# A helical minibinder against ribosomal protein bS20

The target is bS20, a protein of the small ribosomal subunit, here from a bacterium of the candidate phyla. Its binding site is largely helical, with nonpolar patches set among many lysines and arginines.

Target sequence: MPNKRAAMKDLRQSKKRQARNIKMQTHVKHSYKDIQTLLRMGKTGEATQALLAFQKTADKAARGKSVHRNKANRMKSRLMKRLAGA

The binder has 66 residues and lays two helices across this site.

Starting sequence: SPRDEEIRDLEIEFEIDEMEADLYAELAALAARRGDHEMAEDIREILEDLDRELRSIRARIEALAQ

Co-folded model of the target and the binder:
Amino acid sequence: MPNKRAAMKDLRQSKKRQARNIKMQTHVKHSYKDIQTLLRMGKTGEATQALLAFQKTADKAARGKSVHRNKANRMKSRLMKRLAGA
Amino acid sequence: SPRDEEIRDLEIEFEIDEMEADLYAELAALAARRGDHEMAEDIREILEDLDRELRSIRARIEALAQ
């Protein structure tokens, strides 16, 4: 079967990527709980900064950047100014 | 299988987007409670994009699962 060698390479690369994604999912869930805690404490500035900062992690886990993350990134300075000291 | 792997990848994307939507919704509510309605509106624009993305991902999962 001419596609078997290519399929086996694709499977190995897919498993490697899946393992990275699982690690990223765990990190994202941990960050999610940390950010929730900051919000519940009223530390909205720290929560906003943490949420915007983990965009790269979320992009990697979710196969790249998205429209909402690009918009959040463009709004970053405005959002942070409004939450200074929160 | 490649189809099952694609579905799993989409489910991961959906879960991450759901978590972000929840956090942005809490942030918007906090901003509104503090009277910063401009910030709350800015965050709602992000949530609108998230909502469209979540619907798109769900539709793709459903199409592949048939």
């Amino acid at each position: 079967m001419p596609n078997k060698r290519a399929a086996m390479k694709d499977l190995r690369q897919s498993k490697k990527r899946q393992a990275r994604n699982i690690k990223m999912q765990t990190h994202v869930k941990h960050s999610y709980k940390d950010i929730q805690t900051l919000l519940r404490m009223g530390k909205t500035g720290e929560a906003t900064q943490a949420l915007l900062a983990f965009q790269k992690t979320a992009d990697k886990a979710a196969r790249g950047k998205s429209v909402h993350r690009n918009k959040a990134n463009r709004m970053k300075s405005r959002l942070m100014k409004r939450l200074a000291g929160a | 299988s490649p189809r099952d792997e694609e579905i799993r990848d989409l489910e991961i994307e959906f879960e991450i987007d759901e978590m972000e939507a929840d956090l942005y919704a809490e942030l918007a509510a906090l901003a509104a409670r503090r009277g910063d309605h401009e910030m709350a509106e800015d965050i709602r624009e992000i949530l609108e994009d998230l909502d469209r993305e979540l619907r798109s991902i769900r539709a793709r999962i459903e199409a592949l699962a048939q």

All structures and outcomes described here are computed rather than measured, and real binding may differ. Each design is made from the best one so far, called the parent, and compared with it.

## The contact faces of the two helices

The first design, M39H/I46A, alters the binder's second helix, where M39 rests against target L79, R82 and L83, and I46 against target H68, K71, A72 and M75. With these changes, the binder is expected to bind far less tightly, and the starting design stays the parent. No reliable bound arrangement emerges. Loss of nonpolar packing is a plausible cause, though neither change can be singled out.

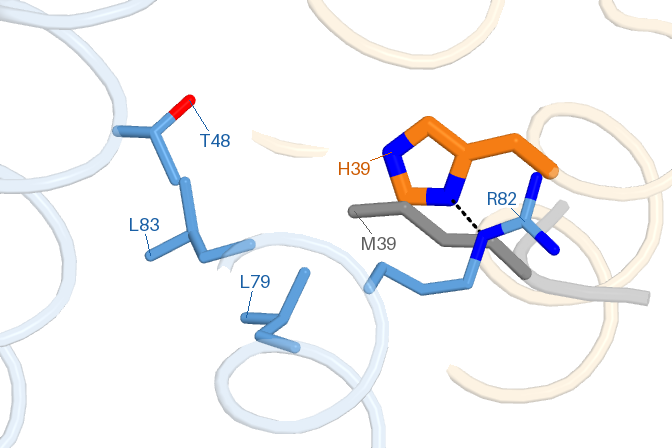
M39H near target L79, R82 and L83, with the old side chain in gray, the new one in orange and target residues in blue. These views use one predicted model apiece and draw its polar contacts as dashes; a bond that most other predictions lack is treated as absent in the text.

I16L/D49Q alters both helices. Binder I16 touches target V28, A58 and A61, while D49 touches target V67 and H68 and forms a salt bridge with K71. The pair yields a stronger predicted binder, which becomes the parent. L16 extends its patch to target A62, and Q49 lies against target A72. Binder E20 and Y24 also engage target K76, although E15 loses its polar contacts. A small resettling of the interface may explain the gain, which could stem from either change.

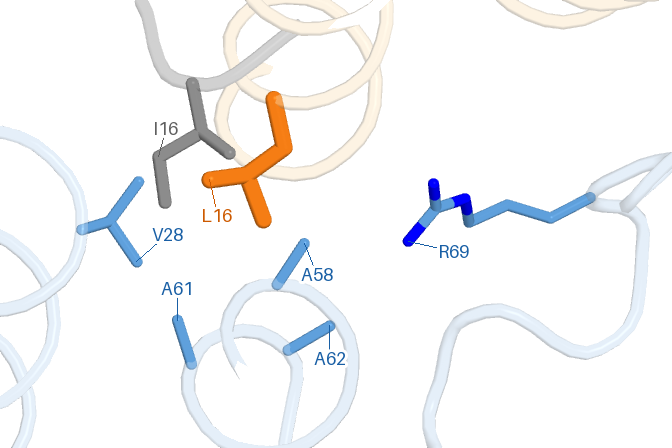
I16L with target V28, A58, A61 and A62.

E26S/E45Y replaces two binder glutamates: E26 touches target L39, and E45 touches target M75 and pairs with R78. The predicted outcome is essentially a tie, and the parent is kept. S26 only grazes target L39, while Y45 retains the contact with M75. Neither charge appears essential in this setting.

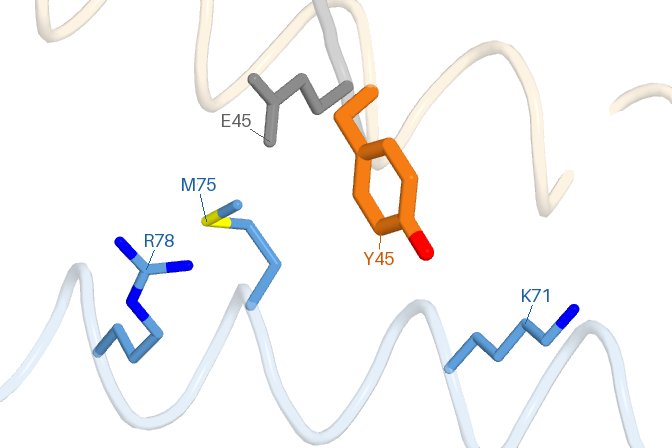
E45Y beside target K71, M75 and R78.

## The middle of the first helix and the charges around it

E20Q/E38I removes two other acidic groups. Binder E20 lies against target F54 and pairs with K76, and E38, on the second helix, pairs with target R82. With both replaced, the binder is expected to bind less tightly, and the changes are dropped. Q20 keeps the F54 contact and hydrogen-bonds to target Q55, while I38 leans on R82. Neutral contacts seem a poor substitute for at least one of these salt bridges to so basic a target.

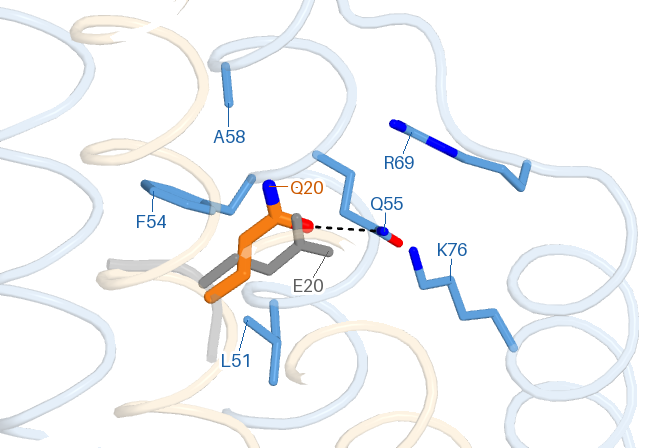
E20Q among target F54, Q55, R69 and K76.

L23Y changes a binder leucine nestled among target Y32, I35 and L51. It leaves a much weaker predicted binder and is not kept. The variant cannot be placed on the target with confidence, which suggests that this nonpolar recess has no room for a larger ring bearing a hydroxyl.

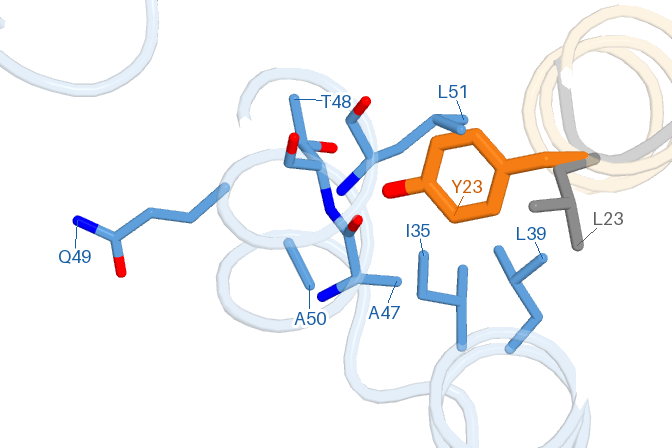
L23Y superimposed on the parent's pose, with target I35, L39, T48 and L51.

L23V/Y24H shortens the same leucine and replaces its neighbor, which touches target L51 and K76. Relative to the parent, the computed result is a large loss, and both changes are discarded. The binder shifts: V23 meets target Y32 and L79, H24 meets target R78 and L79, and binder L16 and E20 lose some of their packing. The original pair probably helps set the position of the whole helix.

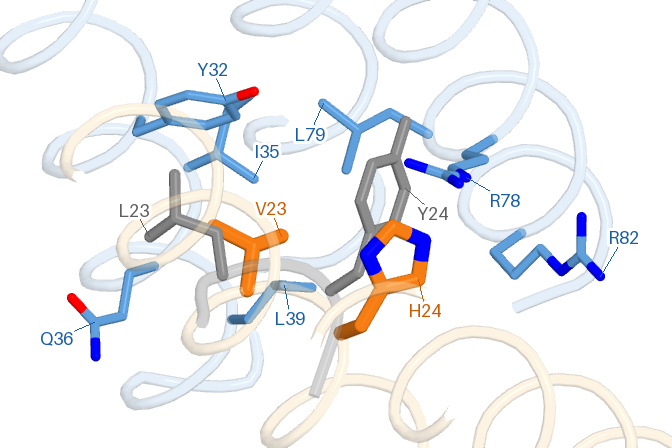
L23V/Y24H with target Y32, I35, R78 and L79.

## The second helix and the end of the first

Q49L replaces the binder glutamine that lies against target A72. With leucine here, the binder is expected to bind more tightly, and this design becomes the parent. L49 touches both K71 and A72 of the target, and farther away binder D9 and L10 settle against target R63. Leucine likely suits a surface formed by an alanine methyl group and the hydrocarbon stem of a lysine, since even a charged residue can offer nonpolar packing.

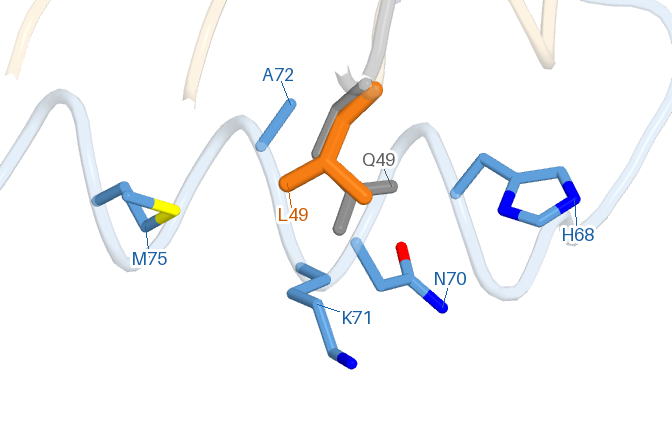
Q49L with target H68, K71, A72 and M75.

L30I/L49Y changes that new leucine along with binder L30, which only brushes target L39, G42 and T44. The pair makes for a weaker predicted binder, so the parent stands. I30 packs against target L39, but Y49 keeps only A72, and binder R52 loses its contact with target H68. Tyrosine may fit this patch less well than leucine, although I30 could share responsibility.

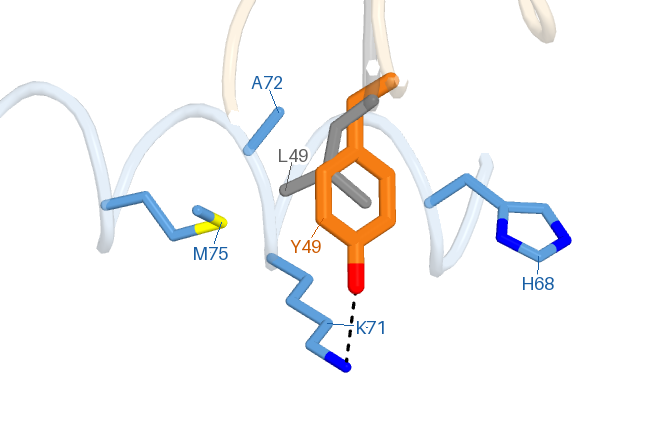
L49Y beside target H68, K71, A72 and M75.

I46V trims one carbon from a binder side chain that now touches target M75 and K76. Against the parent, predicted binding is about level, and isoleucine is retained. V46 reaches the same two residues, so a slightly smaller branched side chain appears sufficient here.

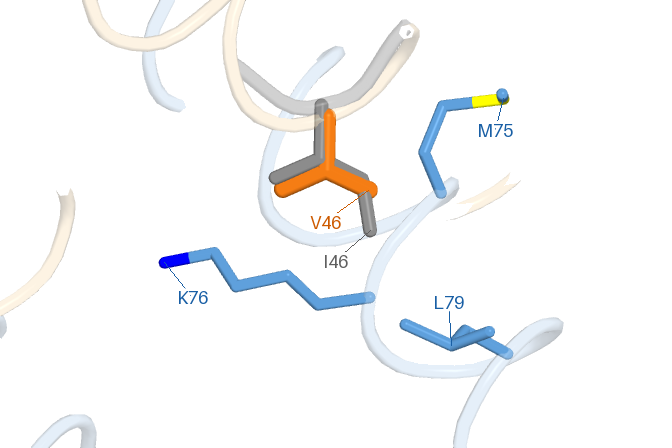
I46V with target M75, K76 and L79.

L30Q/I46A cuts further into the side chain facing target M75 and K76, and makes the peripheral binder L30 polar. With these changes, binding is expected to be far weaker, and neither is kept. The prediction gives no dependable complex. Both designs containing I46A fare very poorly, suggesting that alanine is too small, but each carries a second change.

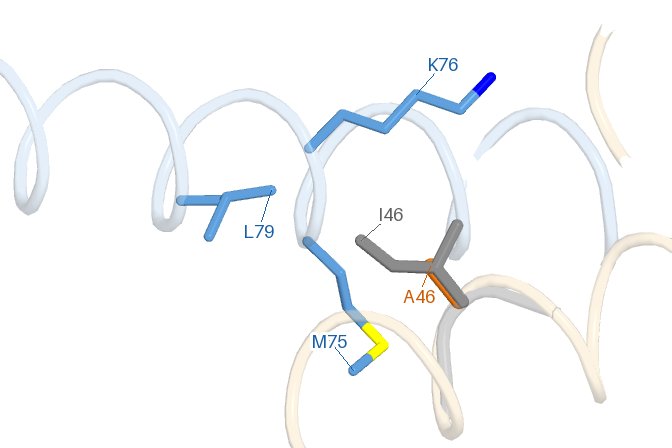
I46A overlaid on the parent's pose, near target M75, K76 and L79.

## The flanks of the interface

In I12W/M39L, the binder residues replaced are I12, which touches target N21, and M39, which touches target L79, R82 and L83. The changes leave a roughly equal binder in the prediction and are not adopted. W12 spreads over target M24, Q25 and V28, while binder L39 keeps L79 and L83. Binder E5 and E15 lose polar contacts, so gains and losses may cancel.

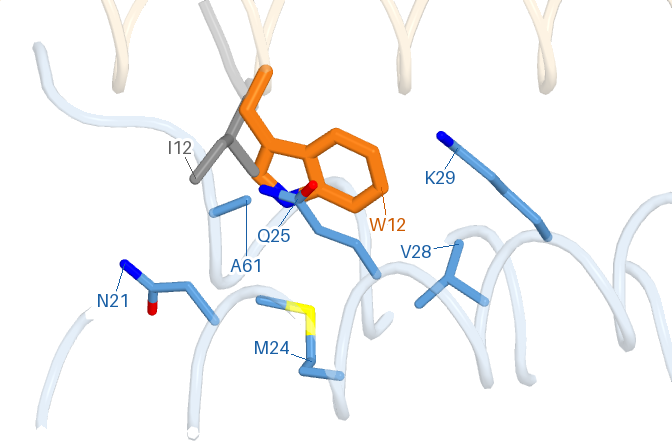
I12W with target N21, M24, Q25 and V28.

L27Y/R52Q alters binder L27, which rests on target L39, and binder R52, which rests on target H68. The computed outcome is a severe loss, and the parent remains. No bound position is predicted with confidence, so contacts cannot identify the cause. Crowding by tyrosine, as proposed one helical turn away at binder position 23, is one possibility.

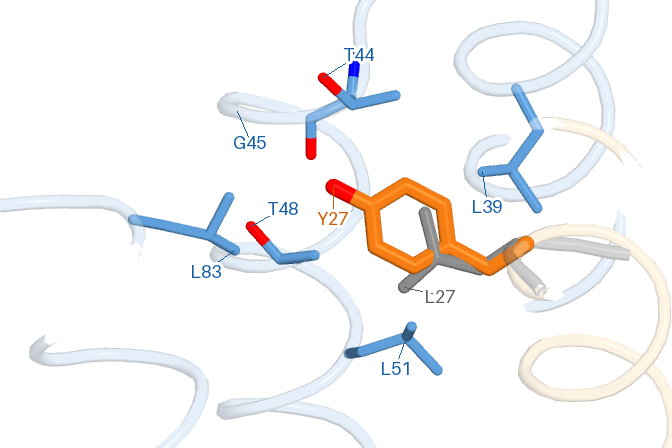
L27Y placed on the parent's pose, among target L39, T44, T48 and L51.

E13R/R52Y puts a ring at the position facing target H68 and reverses the charge of binder E13, which touches target A62, hydrogen-bonds to the backbone of R63 and pairs with R69. This design is expected to bind less tightly and is set aside. R13 finds a salt bridge with target D59 but sits near the positive R69, and binder D9 and L10 lose their packing against target R63. Y52 still touches H68. Repulsion and local rearrangement at position 13 are the likelier explanation, though that change is not isolated.

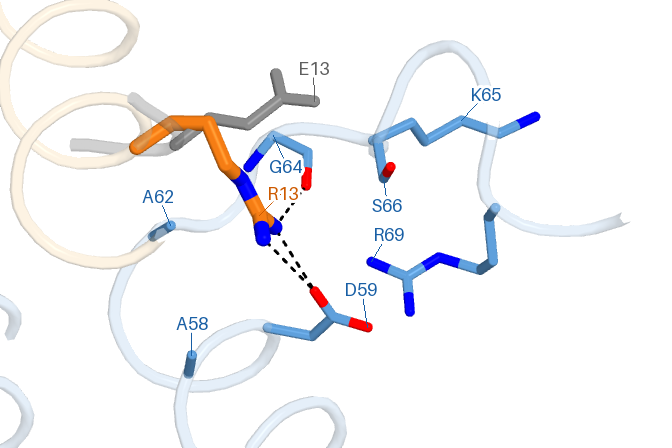
E13R with target D59, A62, G64 and R69.

R52A/S56E shrinks the binder arginine beside target H68 and replaces a serine that has no consistent target contact. The result is a stronger predicted binder, which becomes the parent. A52 still touches H68, and E56 only skims target S66 and H68, so direct contacts explain little. Removing a positive charge and adding a negative one may improve attraction to the basic target.

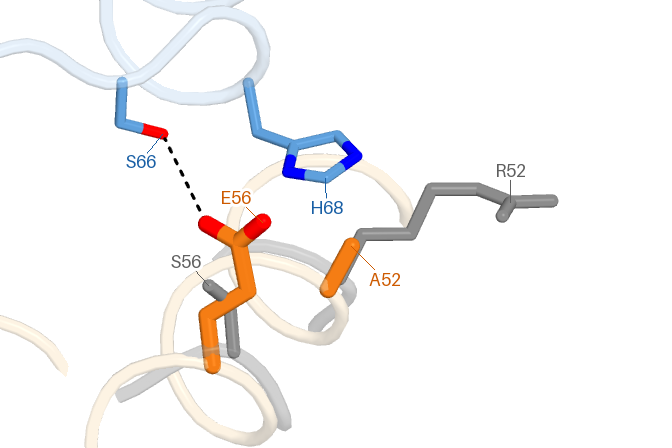
R52A/S56E next to target S66 and H68.

## The nonpolar contacts and their surroundings

M39L/I46V combines two conservative changes. In the new parent, binder M39 touches target L79 and L83, and I46 touches target M75, K76 and L79. The predicted outcome is a loss, and the pair is not carried forward. Neither new side chain reaches target L79. Reduced cover of that leucine may explain why changes tolerated in earlier designs are costly here.

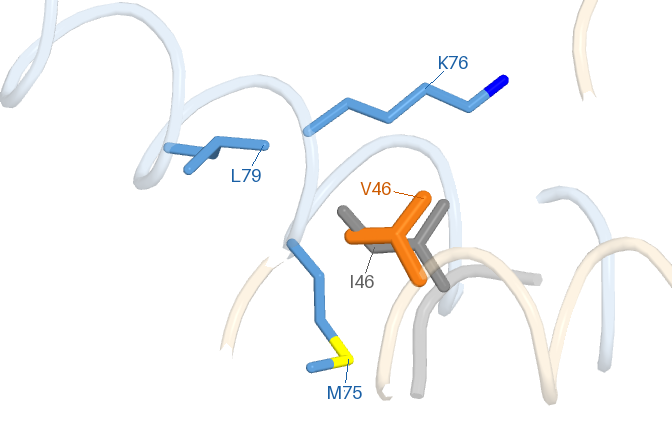
I46V facing target M75, K76 and L79.

L23E/E53P replaces binder L23, now surrounded by target Y32, I35, Q36 and L51, and binder E53, which hydrogen-bonds to target S66 and pairs with R69. The binder is expected to bind far less tightly, and the parent is unchanged. No trustworthy bound structure is obtained. Either change could be responsible, since one puts a charge in a nonpolar recess and the other trades a salt bridge for a helix-disrupting proline.

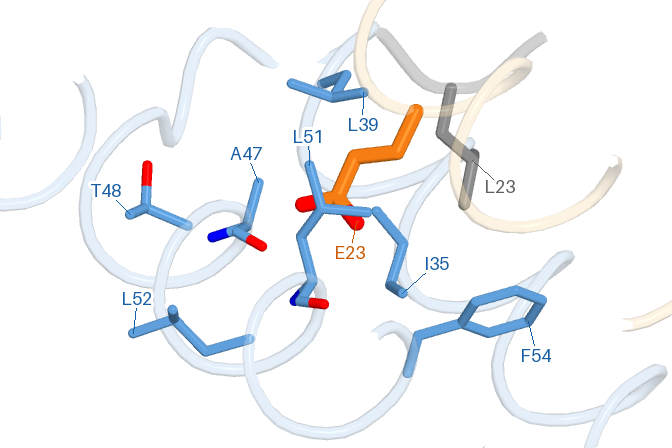
L23E mapped onto the parent's pose, with target I35, L39, L51 and F54.

M39L alone changes the binder methionine that spans target L79 and L83. It leaves a much weaker predicted binder and is rejected. The leucine keeps only L79, and at the far end of the interface binder E6 and D9 lose their salt bridges to target R63. A branched side chain may seat the binder differently from flexible methionine. The effect seems to depend on context, however: the loss is smaller alongside I46V and absent alongside I12W in an earlier parent, and the contacts do not fully explain why.

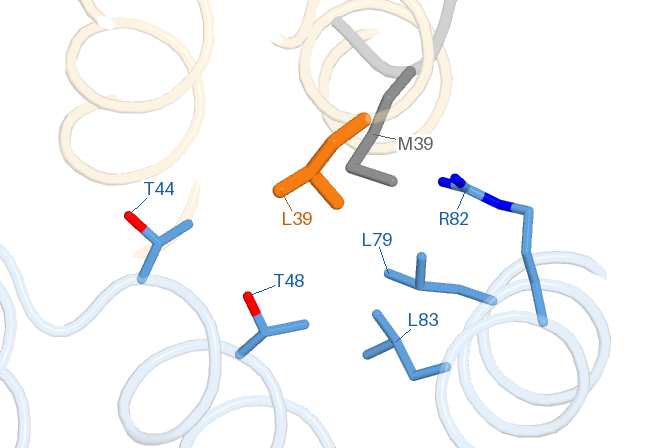
M39L near target L79, R82 and L83.

## What the target asks of a binder

The best design overall is the one produced by R52A/S56E. It differs from the start by I16L/D49L/R52A/S56E and is predicted to bind far more tightly, with a confidently modelled interface.

Final sequence: SPRDEEIRDLEIEFELDEMEADLYAELAALAARRGDHEMAEDIREILELLDAELREIRARIEALAQ

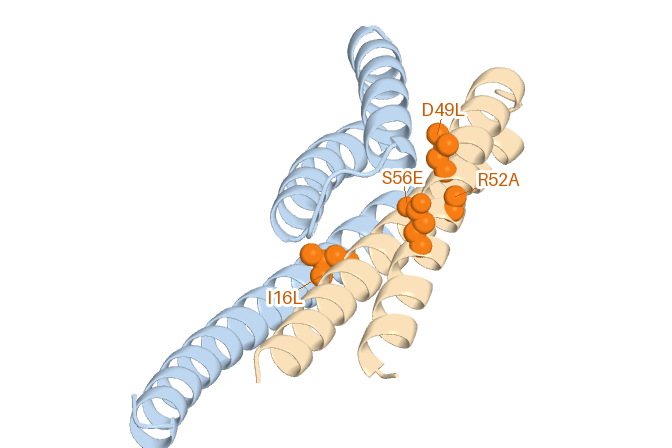
The whole final complex, with the target in pale blue, the binder in pale orange and the side chains of I16L/D49L/R52A/S56E as orange spheres.

The predictions favor medium-sized nonpolar side chains along both binder helices. On the first, L16 covers target V28, T57 and A58, L23 fits among target Y32, I35 and L51, and L27 meets target L39, while the aromatic Y24 spans target L51, K76, L79 and M80. On the second, methionine is the safer choice at position 39, against target L79 and L83. Position 46 favors isoleucine against target M75 and K76, with valine tolerated when tried alone. Leucine at 49, against target K71 and A72, is the one improvement traced to a single change.

Around this core, the predictions favor negative charge. Binder E13 and E53 pair with target R69, E20 with target K76, and E6 and D9 with target R63. Alanine at binder position 52 with glutamate at 56 fits the same trend.

The clearest things to avoid in the binder are tyrosine at 23 and, in the final background, leucine at 39. Paired changes also argue, less directly, against a smaller or charged residue at 23, histidine at 24 or 39, tyrosine at 27 or 49, alanine at 46, proline at 53, and loss of the acidic groups at 13 and 20.